# Fitting a helical minibinder to a helicase associated domain protein

The target is a helicase associated domain protein from Microbacterium, and the sequence used here may represent a single domain of it.

Target sequence: MHTPRKTPGSGRDRDPWWANYEKVAAHAHALGHLPRLSDGVPADIVGWAAGQRRATTLTSDQKAALAALPGWSERPRADAWEERADELRRFIATEGRAPRIRGALPGESALAHWFSRQRVAEAAGRLTTERARLLAYATRTL

The binder is an 87-residue miniprotein with two helices joined by a loop.

Starting binder sequence: SELEEEIKQLKKKLAELRAQLKDLKIKLQVYIDLKNSGDPYVDPDFIQFIIEEIKYSIEDVENPILDILMTILAIKEEIKEKEKKKQ

Predicted complex (target, then binder):
């Protein structure tokens, strides 16, 4: 057997995981976020990317590569939500008021919309007890 | 007024988004029914993936609907304050 002369350059060259990753990465970098079916991306590519969020057998190299994709987060949605709540707290601490929907400061309107969506979610019983506590803490000085 | 015209344009966009939301919810139900049908030619894991993708699309429409509703309310408060100032 003479195939050893074609020693793979790296394990990535022959691992279908990395072939799928490169397809997802090309789309994600072009889009600025993970590909969705609504973006016209082939369903197998979108489905593979979604499956990696549920995967339990990823190597450290695979986790690092996924983390480099635009819009990828292994961080819990709770961490992203908490970052928004901290933005709200900082805005209130700095400005002495809630952000306004029609406010002129950079990022004020987007933060005000986010805050409005949280208040609606809380009223509808769709906010966890922990998130309700964090929201109350962020707005405590109002 | 300019503020009342802004509300009118927002209501027009709201109606467009509500139509999109209705279509997405119908599509979602079709795929849920397909998953639950027991069809042996249907991969239920792939259909569940499609269901989840439609749910993301629904969120992408629901968020701007709520944002528009909140913007309309904010503009109505501005109109009320301007009328109060004239008194």
């Amino acid at each position: 057997m003479h195939t050893p002369r074609k020693t793979p350059g790296s394990g990535r060259d022959r691992d279908p995981w990395w072939a799928n990753y490169e397809k997802v990465a090309a789309h994600a970098h072009a889009l600025g976020h993970l590909p969705r079916l609504s973006d016209g991306v082939p369903a197998d590519i979108v489905g593979w990317a979604a499956g990696q969020r549920r995967a339990t057998t990823l190597t450290s190299d695979q986790k690092a590569a996924l983390a480099a994709l635009p819009g990828w987060s292994e961080r819990p949605r709770a961490d992203a939500w908490e970052e928004r709540a901290d933005e709200l707290r900082r805005f209130i601490a700095t400005e002495g008021r809630a952000p306004r929907i029609r406010g002129a400061l950079p990022g004020e309107s987007a933060l005000a919309h986010w805050f409005s969506r949280q208040r609606v979610a809380e009223a509808a019983g769709r906010l966890t007890t922990e998130r309700a506590r964090l929201l109350a803490y962020a707005t405590r000085t109002l | 007024s300019e503020l009342e015209e802004e509300i009118k344009q927002l209501k027009k966009k709201l109606a467009e988004l509500r139509a999109q939301l209705k279509d997405l919810k119908i599509k979602l139900q079709v795929y849920i029914d397909l998953k639950n049908s027991g069809d042996p030619y249907v991969d239920p894991d792939f259909i569940q993936f499609i269901i989840e993708e439609i749910k993301y699309s629904i969120e992408d429409v629901e968020n701007p609907i709520l944002d528009i509703l909140m913007t309309i309310l904010a503009i109505k408060e501005e109109i009320k304050e301007k009328e109060k100032k004239k008194q």

The target site is mostly helical. One side runs from Leu37 through Ala43, Gly47 and Ala50 to Arg53 and Arg54, with Arg77 nearby. The other includes His113, Ser116, Arg117 and Val120, along with the loop residues Ile101 and Arg102.

All structures here are computed, and every change in binding is a model's estimate, not a measurement. Each candidate adds replacements to the working design, the best sequence so far, and is compared with it.

## The two sides of the site

L24F+L66F is predicted to boost binding. On binder helix 1, Leu24 has no stable contact, whereas the larger phenylalanine reaches target Ser38. On helix 2, Leu66 lies against target Arg117 and Val120, but its replacement finds no consistent partner in this model. Binder Phe46 also shifts from target Ala43 toward Asp44 and Gly47. The extra reach from helix 1 may help, although the two effects cannot be separated. This candidate becomes the working design.

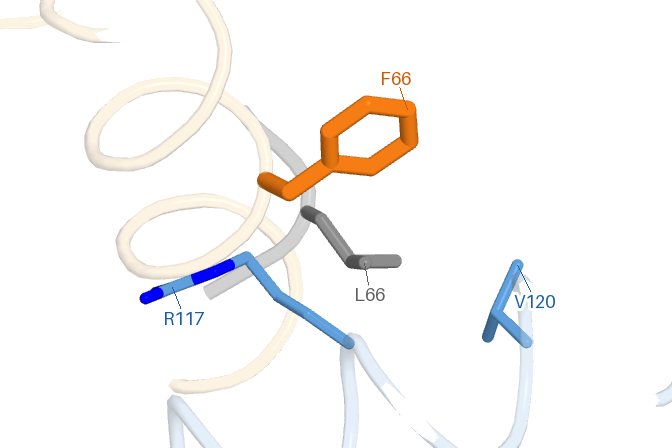
L66F beside target Arg117 and Val120, with the old side chain in gray, the new one in orange and target residues in blue. Throughout, dashed lines are the polar contacts of just the one model drawn; the text counts only contacts that most of the models share.

D45P+F46L+S57A, all in helix 2, is predicted to be advantageous. Binder position 45 stays clear of the target. At 46, leucine keeps the contact with target Gly47 but gives up those the ring makes with Asp44 and Trp48. Ala57 settles against target Leu37, which serine only grazes, a sensible pairing of nonpolar groups. Binder Glu53 also gains contact with Leu37, and binder Asp60 forms a hydrogen bond to target Ser38. All three replacements are carried forward.

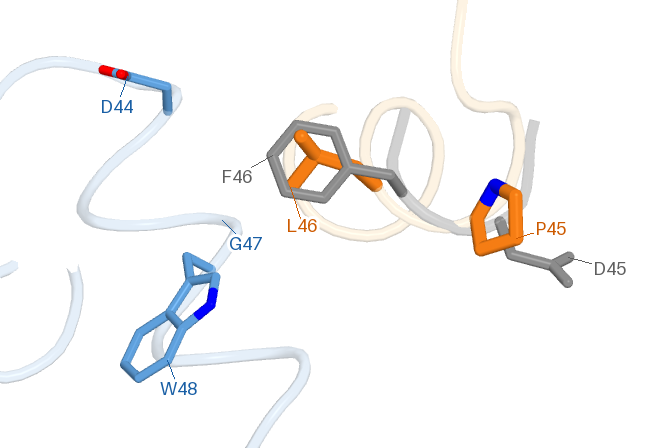
F46L and D45P, shown with target Asp44, Gly47 and Trp48.

E6S+N63W is predicted to diminish binding sharply. Serine at position 6 in helix 1 loses the glutamate's salt bridge to target Arg102. In helix 2, tryptophan still rests on target Arg117 but lacks the hydrogen bond Asn63 makes to it. Binder Phe66, which in the working design now touches target Ser116, loses that contact too. Giving up polar partners for these arginines plausibly contributes, and the candidate is set aside.

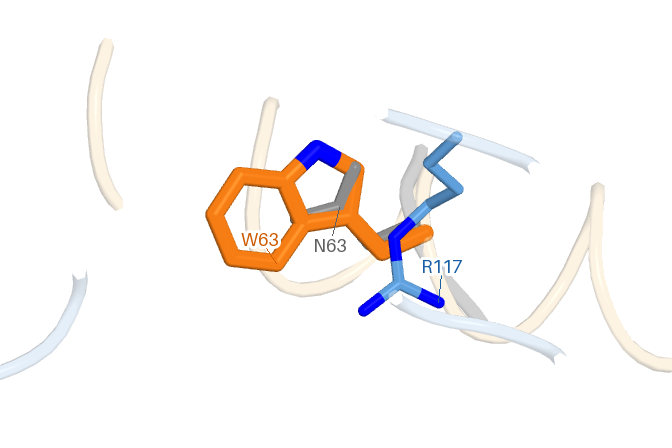
N63W next to target Arg117.

## The Leu37 patch and nearby arginines

For E6I+E53D+A57M, the prediction is severe damage to binding. Isoleucine also forfeits the bridge to target Arg102. In mid-helix 2, Glu53 does two jobs: its carbon chain lies against target Leu37, Val46 and Ala50, while its carboxylate pairs with target Arg53. Aspartate, one carbon shorter, retains only Val46, suggesting that charge needs sufficient reach. Met57 still meets Leu37, but binder Phe24 loses its contact there, perhaps through crowding. The working design stands.

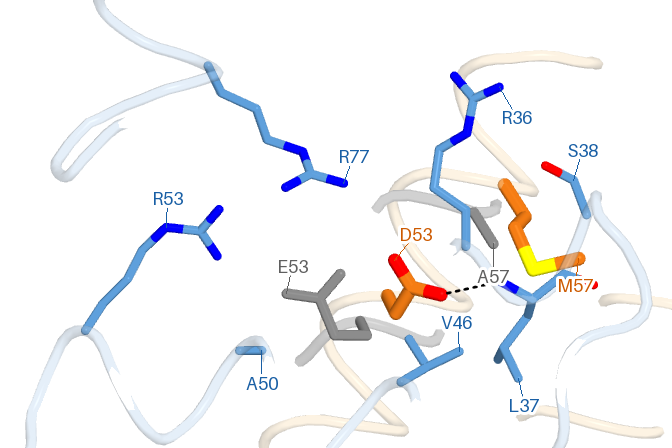
E53D and A57M among target residues including Leu37, Val46, Ala50 and Arg53.

E53S+Y56H is predicted to diminish binding and is not adopted. The small, neutral Ser53 touches target Leu37 but loses Val46, Ala50 and the salt bridge to Arg53. One turn along helix 2, histidine keeps the tyrosine's contact with target Arg77. The clearer structural loss is at binder position 53, though the smaller ring may also matter.

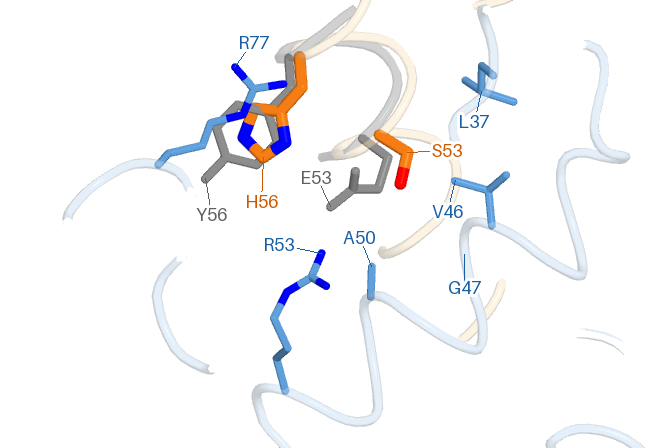
E53S and Y56H with target Leu37, Val46, Ala50, Arg53 and Arg77.

## Along helix 2, from Gly47 to Arg102

L46N+F66L is predicted to be damaging. Near the start of helix 2, polar asparagine only brushes target Gly47 and Trp48, where leucine sits against Gly47. Binder Phe66 covers target Ser116, Arg117 and Val120 in the working design, while leucine reaches only Arg117. Both replacements reduce packing, a likely reason for the result, and neither is kept.

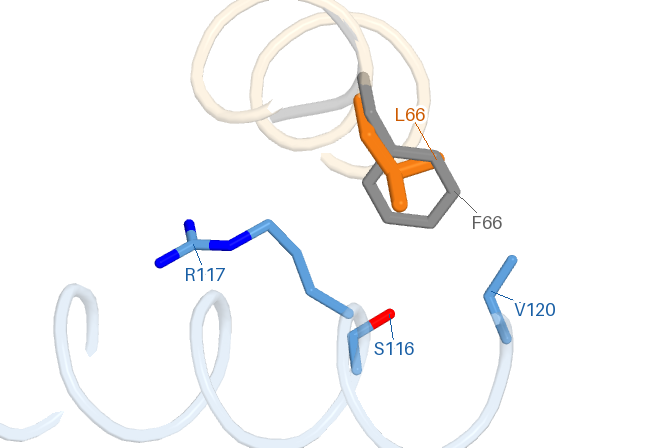
F66L opposite target Ser116, Arg117 and Val120.

With Y56E+E78K, predicted binding falls steeply. In the working design, binder Tyr56 rests on target Arg77, and Glu78, far along helix 2, forms a salt bridge with target Arg102. The candidate yields no reliable bound arrangement, so its contacts cannot be read. Lysine facing arginine could be repulsive, and losing the aromatic ring could cost packing, but both are inferences. The candidate is dropped.

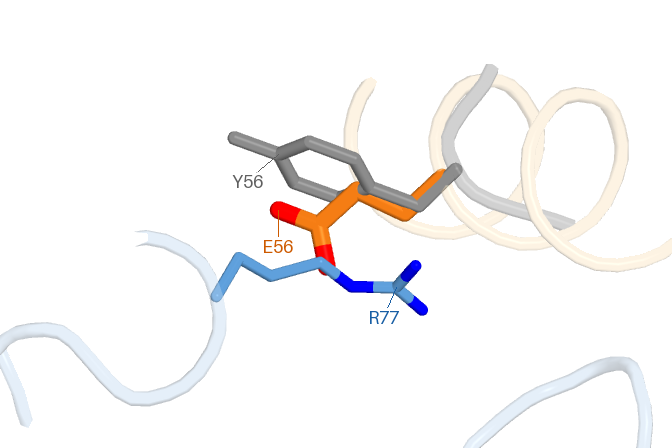
Y56E near target Arg77, with the variant overlaid on the earlier design's pose.

E16K+M70L is predicted to be tolerated, with no clear gain. Binder position 16 in helix 1 has no lasting target contact with either charge. In helix 2, Met70 skims target Ile101 and Ser116, whereas the branched leucine fits against Ile101. This hydrophobic pairing is not enough to displace the working design.

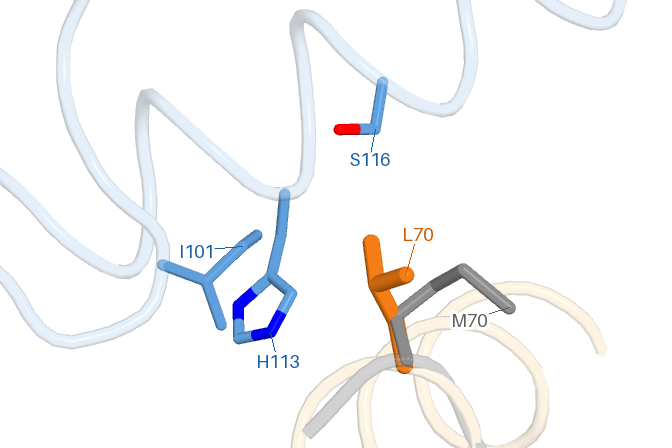
M70L with target Ile101, His113 and Ser116.

P64A+M70L is predicted to boost binding. Leu70 now lies against both target Ile101 and His113, although the hydrogen bonds from binder Asp60 to target Ser38 and binder Asn63 to target Arg117 disappear. Neither proline nor alanine at 64 engages the target. Proline disrupts backbone hydrogen bonding within a helix, so alanine may let helix 2 seat better. The neutral result of E16K+M70L hints that P64A matters, alone or together with the leucine. Both replacements enter the working design.

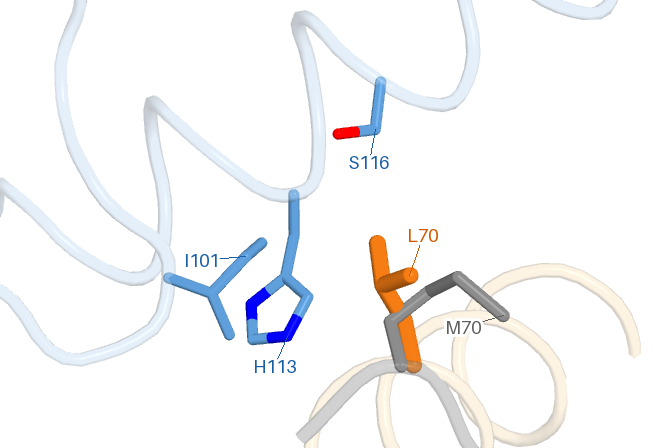
M70L, here accompanying P64A, beside target Ile101, His113 and Ser116.

F24Y+Y56G+F66L is predicted to be strongly damaging. On helix 1, Tyr24 only grazes the target Leu37 that phenylalanine covers. Gly56 leaves no side chain to meet target Arg77 and may loosen helix 2, and binder Asp60 loses its salt bridge to that arginine. Leu66 retains target Arg117 and Val120 but not Ser116. With so many contacts weakened together, no single replacement can be blamed, and none is retained.

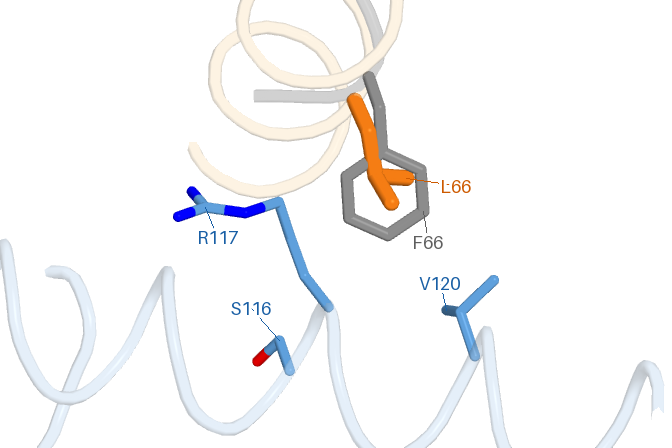
F66L against target Ser116, Arg117 and Val120.

## The surface around Gly47 and Arg54

P45D+F49N leaves predicted binding essentially unchanged. Binder position 45 again stays off the target. Early in helix 2, Phe49 spreads over target Gly47, Gly51 and Arg54. Asparagine keeps Gly47 and hydrogen bonds to Arg54, while binder Glu52 loses its salt bridge to that arginine. The new polar contact may offset these losses. The working design remains as it is.

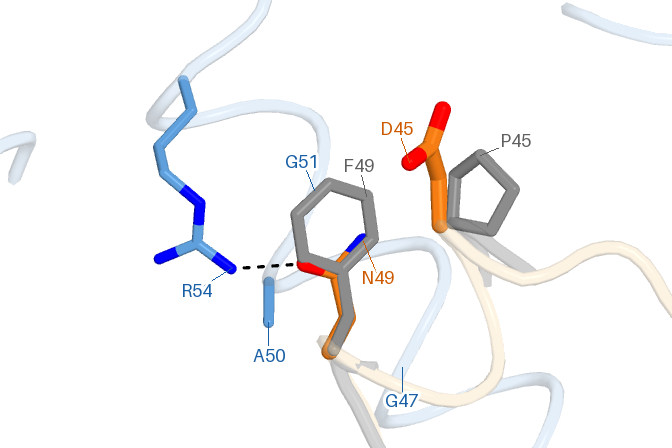
F49N and P45D with target Gly47, Ala50, Gly51 and Arg54.

Y41A+F49D is predicted to be tolerated but brings no advantage, so it is not kept. Position 41, in the binder's loop, has no stable target partner before or after. Asp49 touches target Gly47 and Gly51 and forms a salt bridge with Arg54. Binder Glu52 loses its own bridge, so the arginine effectively swaps one acid for another. Binder Glu53 also slips off target Leu37.

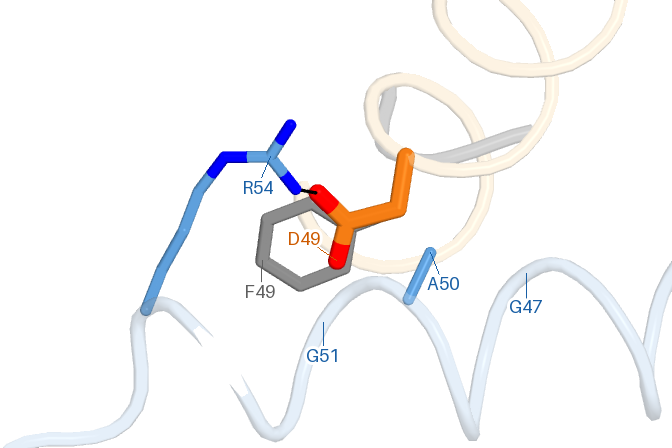
F49D facing target Gly47, Ala50, Gly51 and Arg54.

K27F+F49D+K86A is predicted to bind about as well as the working design, which stays. Phe27 on helix 1 reaches target Ala43, where lysine has no consistent contact, and position 86 at the end of helix 2 remains uninvolved. Asp49 again takes target Arg54 from Glu52, and binder Glu53 loses its bridge to target Arg53. The gains and losses appear to balance.

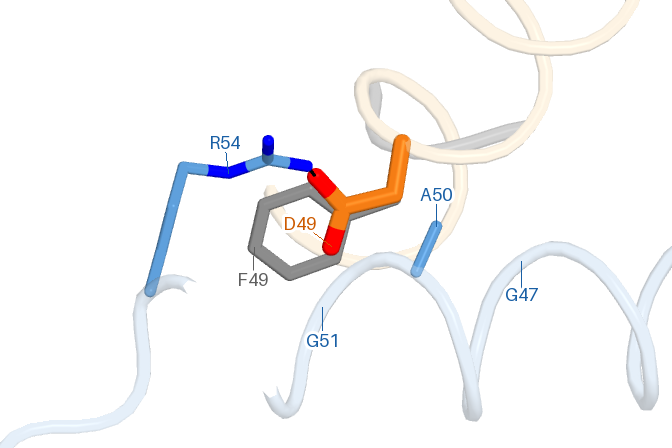
F49D near target Gly47, Gly51 and Arg54.

L46F+E52Q+D60N, all in helix 2, is predicted to diminish binding. Phe46 meets target Asp44 in place of the leucine's Gly47. The two amides resemble the acids they replace in shape but lack their charge, and the salt bridges from binder 52 to target Arg54 and binder 60 to target Arg77 vanish. Binder Glu59 picks up Arg77, but apparently does not compensate for the combined changes. The candidate is discarded.

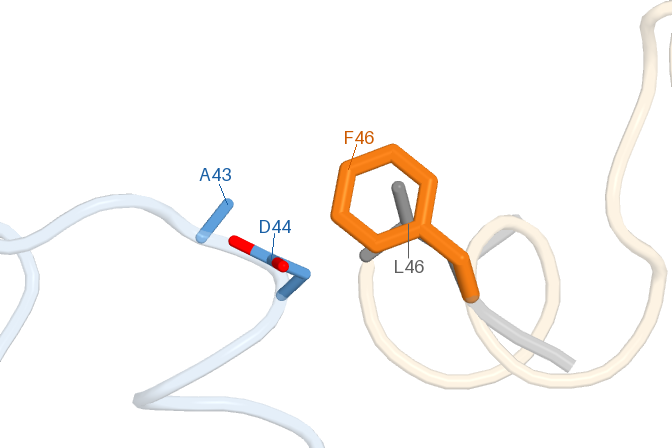
L46F beside target Ala43 and Asp44, with the old binder overlaid on the new pose.

For I47T+F49D, the predicted effect is neutral. Binder position 47 in helix 2 does not engage the target as either residue. Asp49 touches target Gly47 and pairs with Arg54 at the expense of binder Glu52, while binder Glu53 loses target Leu37. Exchanging salt bridges again seems to add nothing, and neither replacement is carried forward.

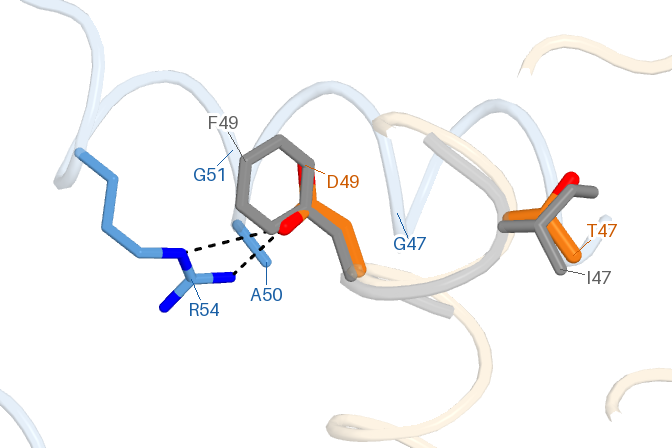
F49D and I47T with target Gly47, Ala50, Gly51 and Arg54.

K27F+F49D is predicted to be tolerated without improving on the working design. Binder Phe27 again reaches target Ala43, and Asp49 supplants Glu52 at target Arg54. This matches the outcome with K86A included, suggesting that binder Lys86 matters little. The pair is not adopted.

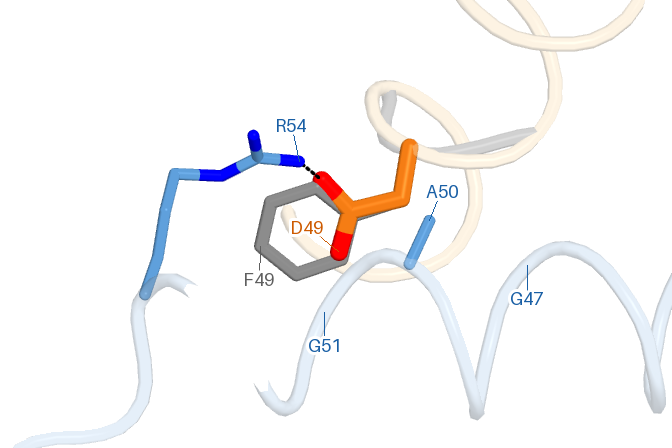
F49D across from target Gly47, Gly51 and Arg54.

E53F+N63E is predicted to be highly damaging. Binder Glu63 adds a salt bridge to its packing on target Arg117, but the binder as a whole shifts. Phe53 lands on target Ala43, Asp44 and Gly47, abandoning the glutamate's contacts with Leu37, Val46, Ala50 and Arg53. Binder Leu46 and Phe49 leave Gly47, and binder Ile50 leaves Ala43. The bulky, uncharged ring may not fit the glutamate's niche, and the candidate is set aside.

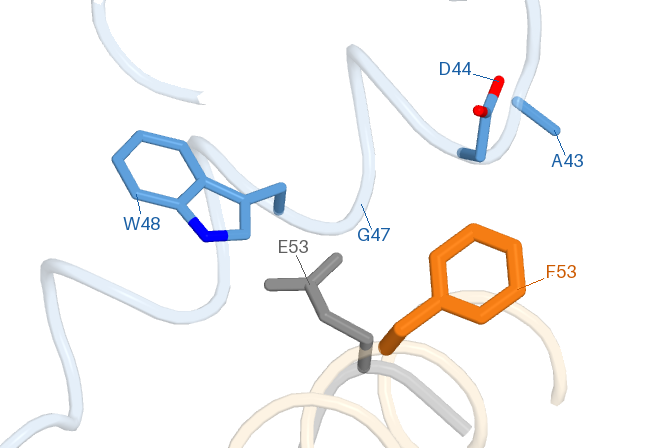
E53F with target Ala43, Asp44, Gly47 and Trp48, with the old binder overlaid on the new pose.

## The whole interface

The best design overall carries L24F+D45P+F46L+S57A+P64A+L66F+M70L. It is predicted to bind far better than the starting design, with a confidently modelled interface.

Final binder sequence: SELEEEIKQLKKKLAELRAQLKDFKIKLQVYIDLKNSGDPYVDPPLIQFIIEEIKYAIEDVENAIFDILLTILAIKEEIKEKEKKKQ

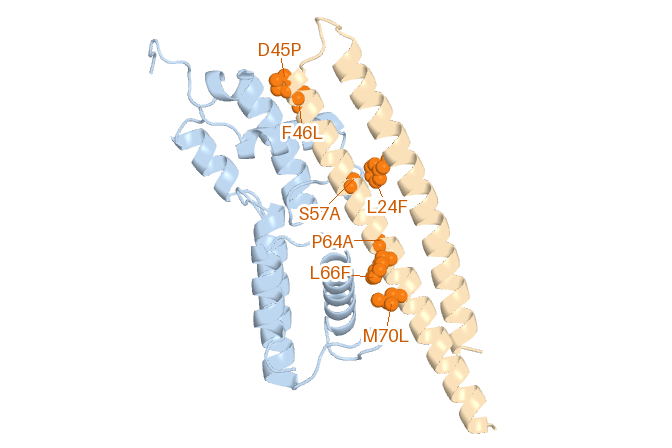
The final complex, with the target in pale blue, the binder in pale orange and side chains that differ from the start as orange spheres.

Because the replacements come in groups, preferences at single positions are inferences. The predictions favor a binder that meets the target's arginines with acids: Glu6 and Glu78 at Arg102, Glu53 at Arg53, Asp60 at Arg77, and an acid at 52 or 49 for Arg54. Binder Asp67 pairs with target Arg117 throughout the starting and final models, though it is never varied.

Between these charges, the predictions favor close packing: binder Phe24 on target Leu37, Leu46 on Gly47, Tyr56 on Arg77, Phe66 across Ser116, Arg117 and Val120, and Leu70 on Ile101 and His113. Alanine at binder position 64 accompanies a predicted gain, perhaps by regularizing the helix. Position 49 is permissive, accepting phenylalanine, asparagine or aspartate.

The predictions disfavor combinations that remove or reverse the charges facing Arg102, shrink the aromatic residues at binder positions 56 and 66, or replace binder Glu53 with something shorter or bulkier. That glutamate best illustrates what the modelled site rewards: a side chain long enough to lie along a nonpolar patch and still deliver its charge to an arginine.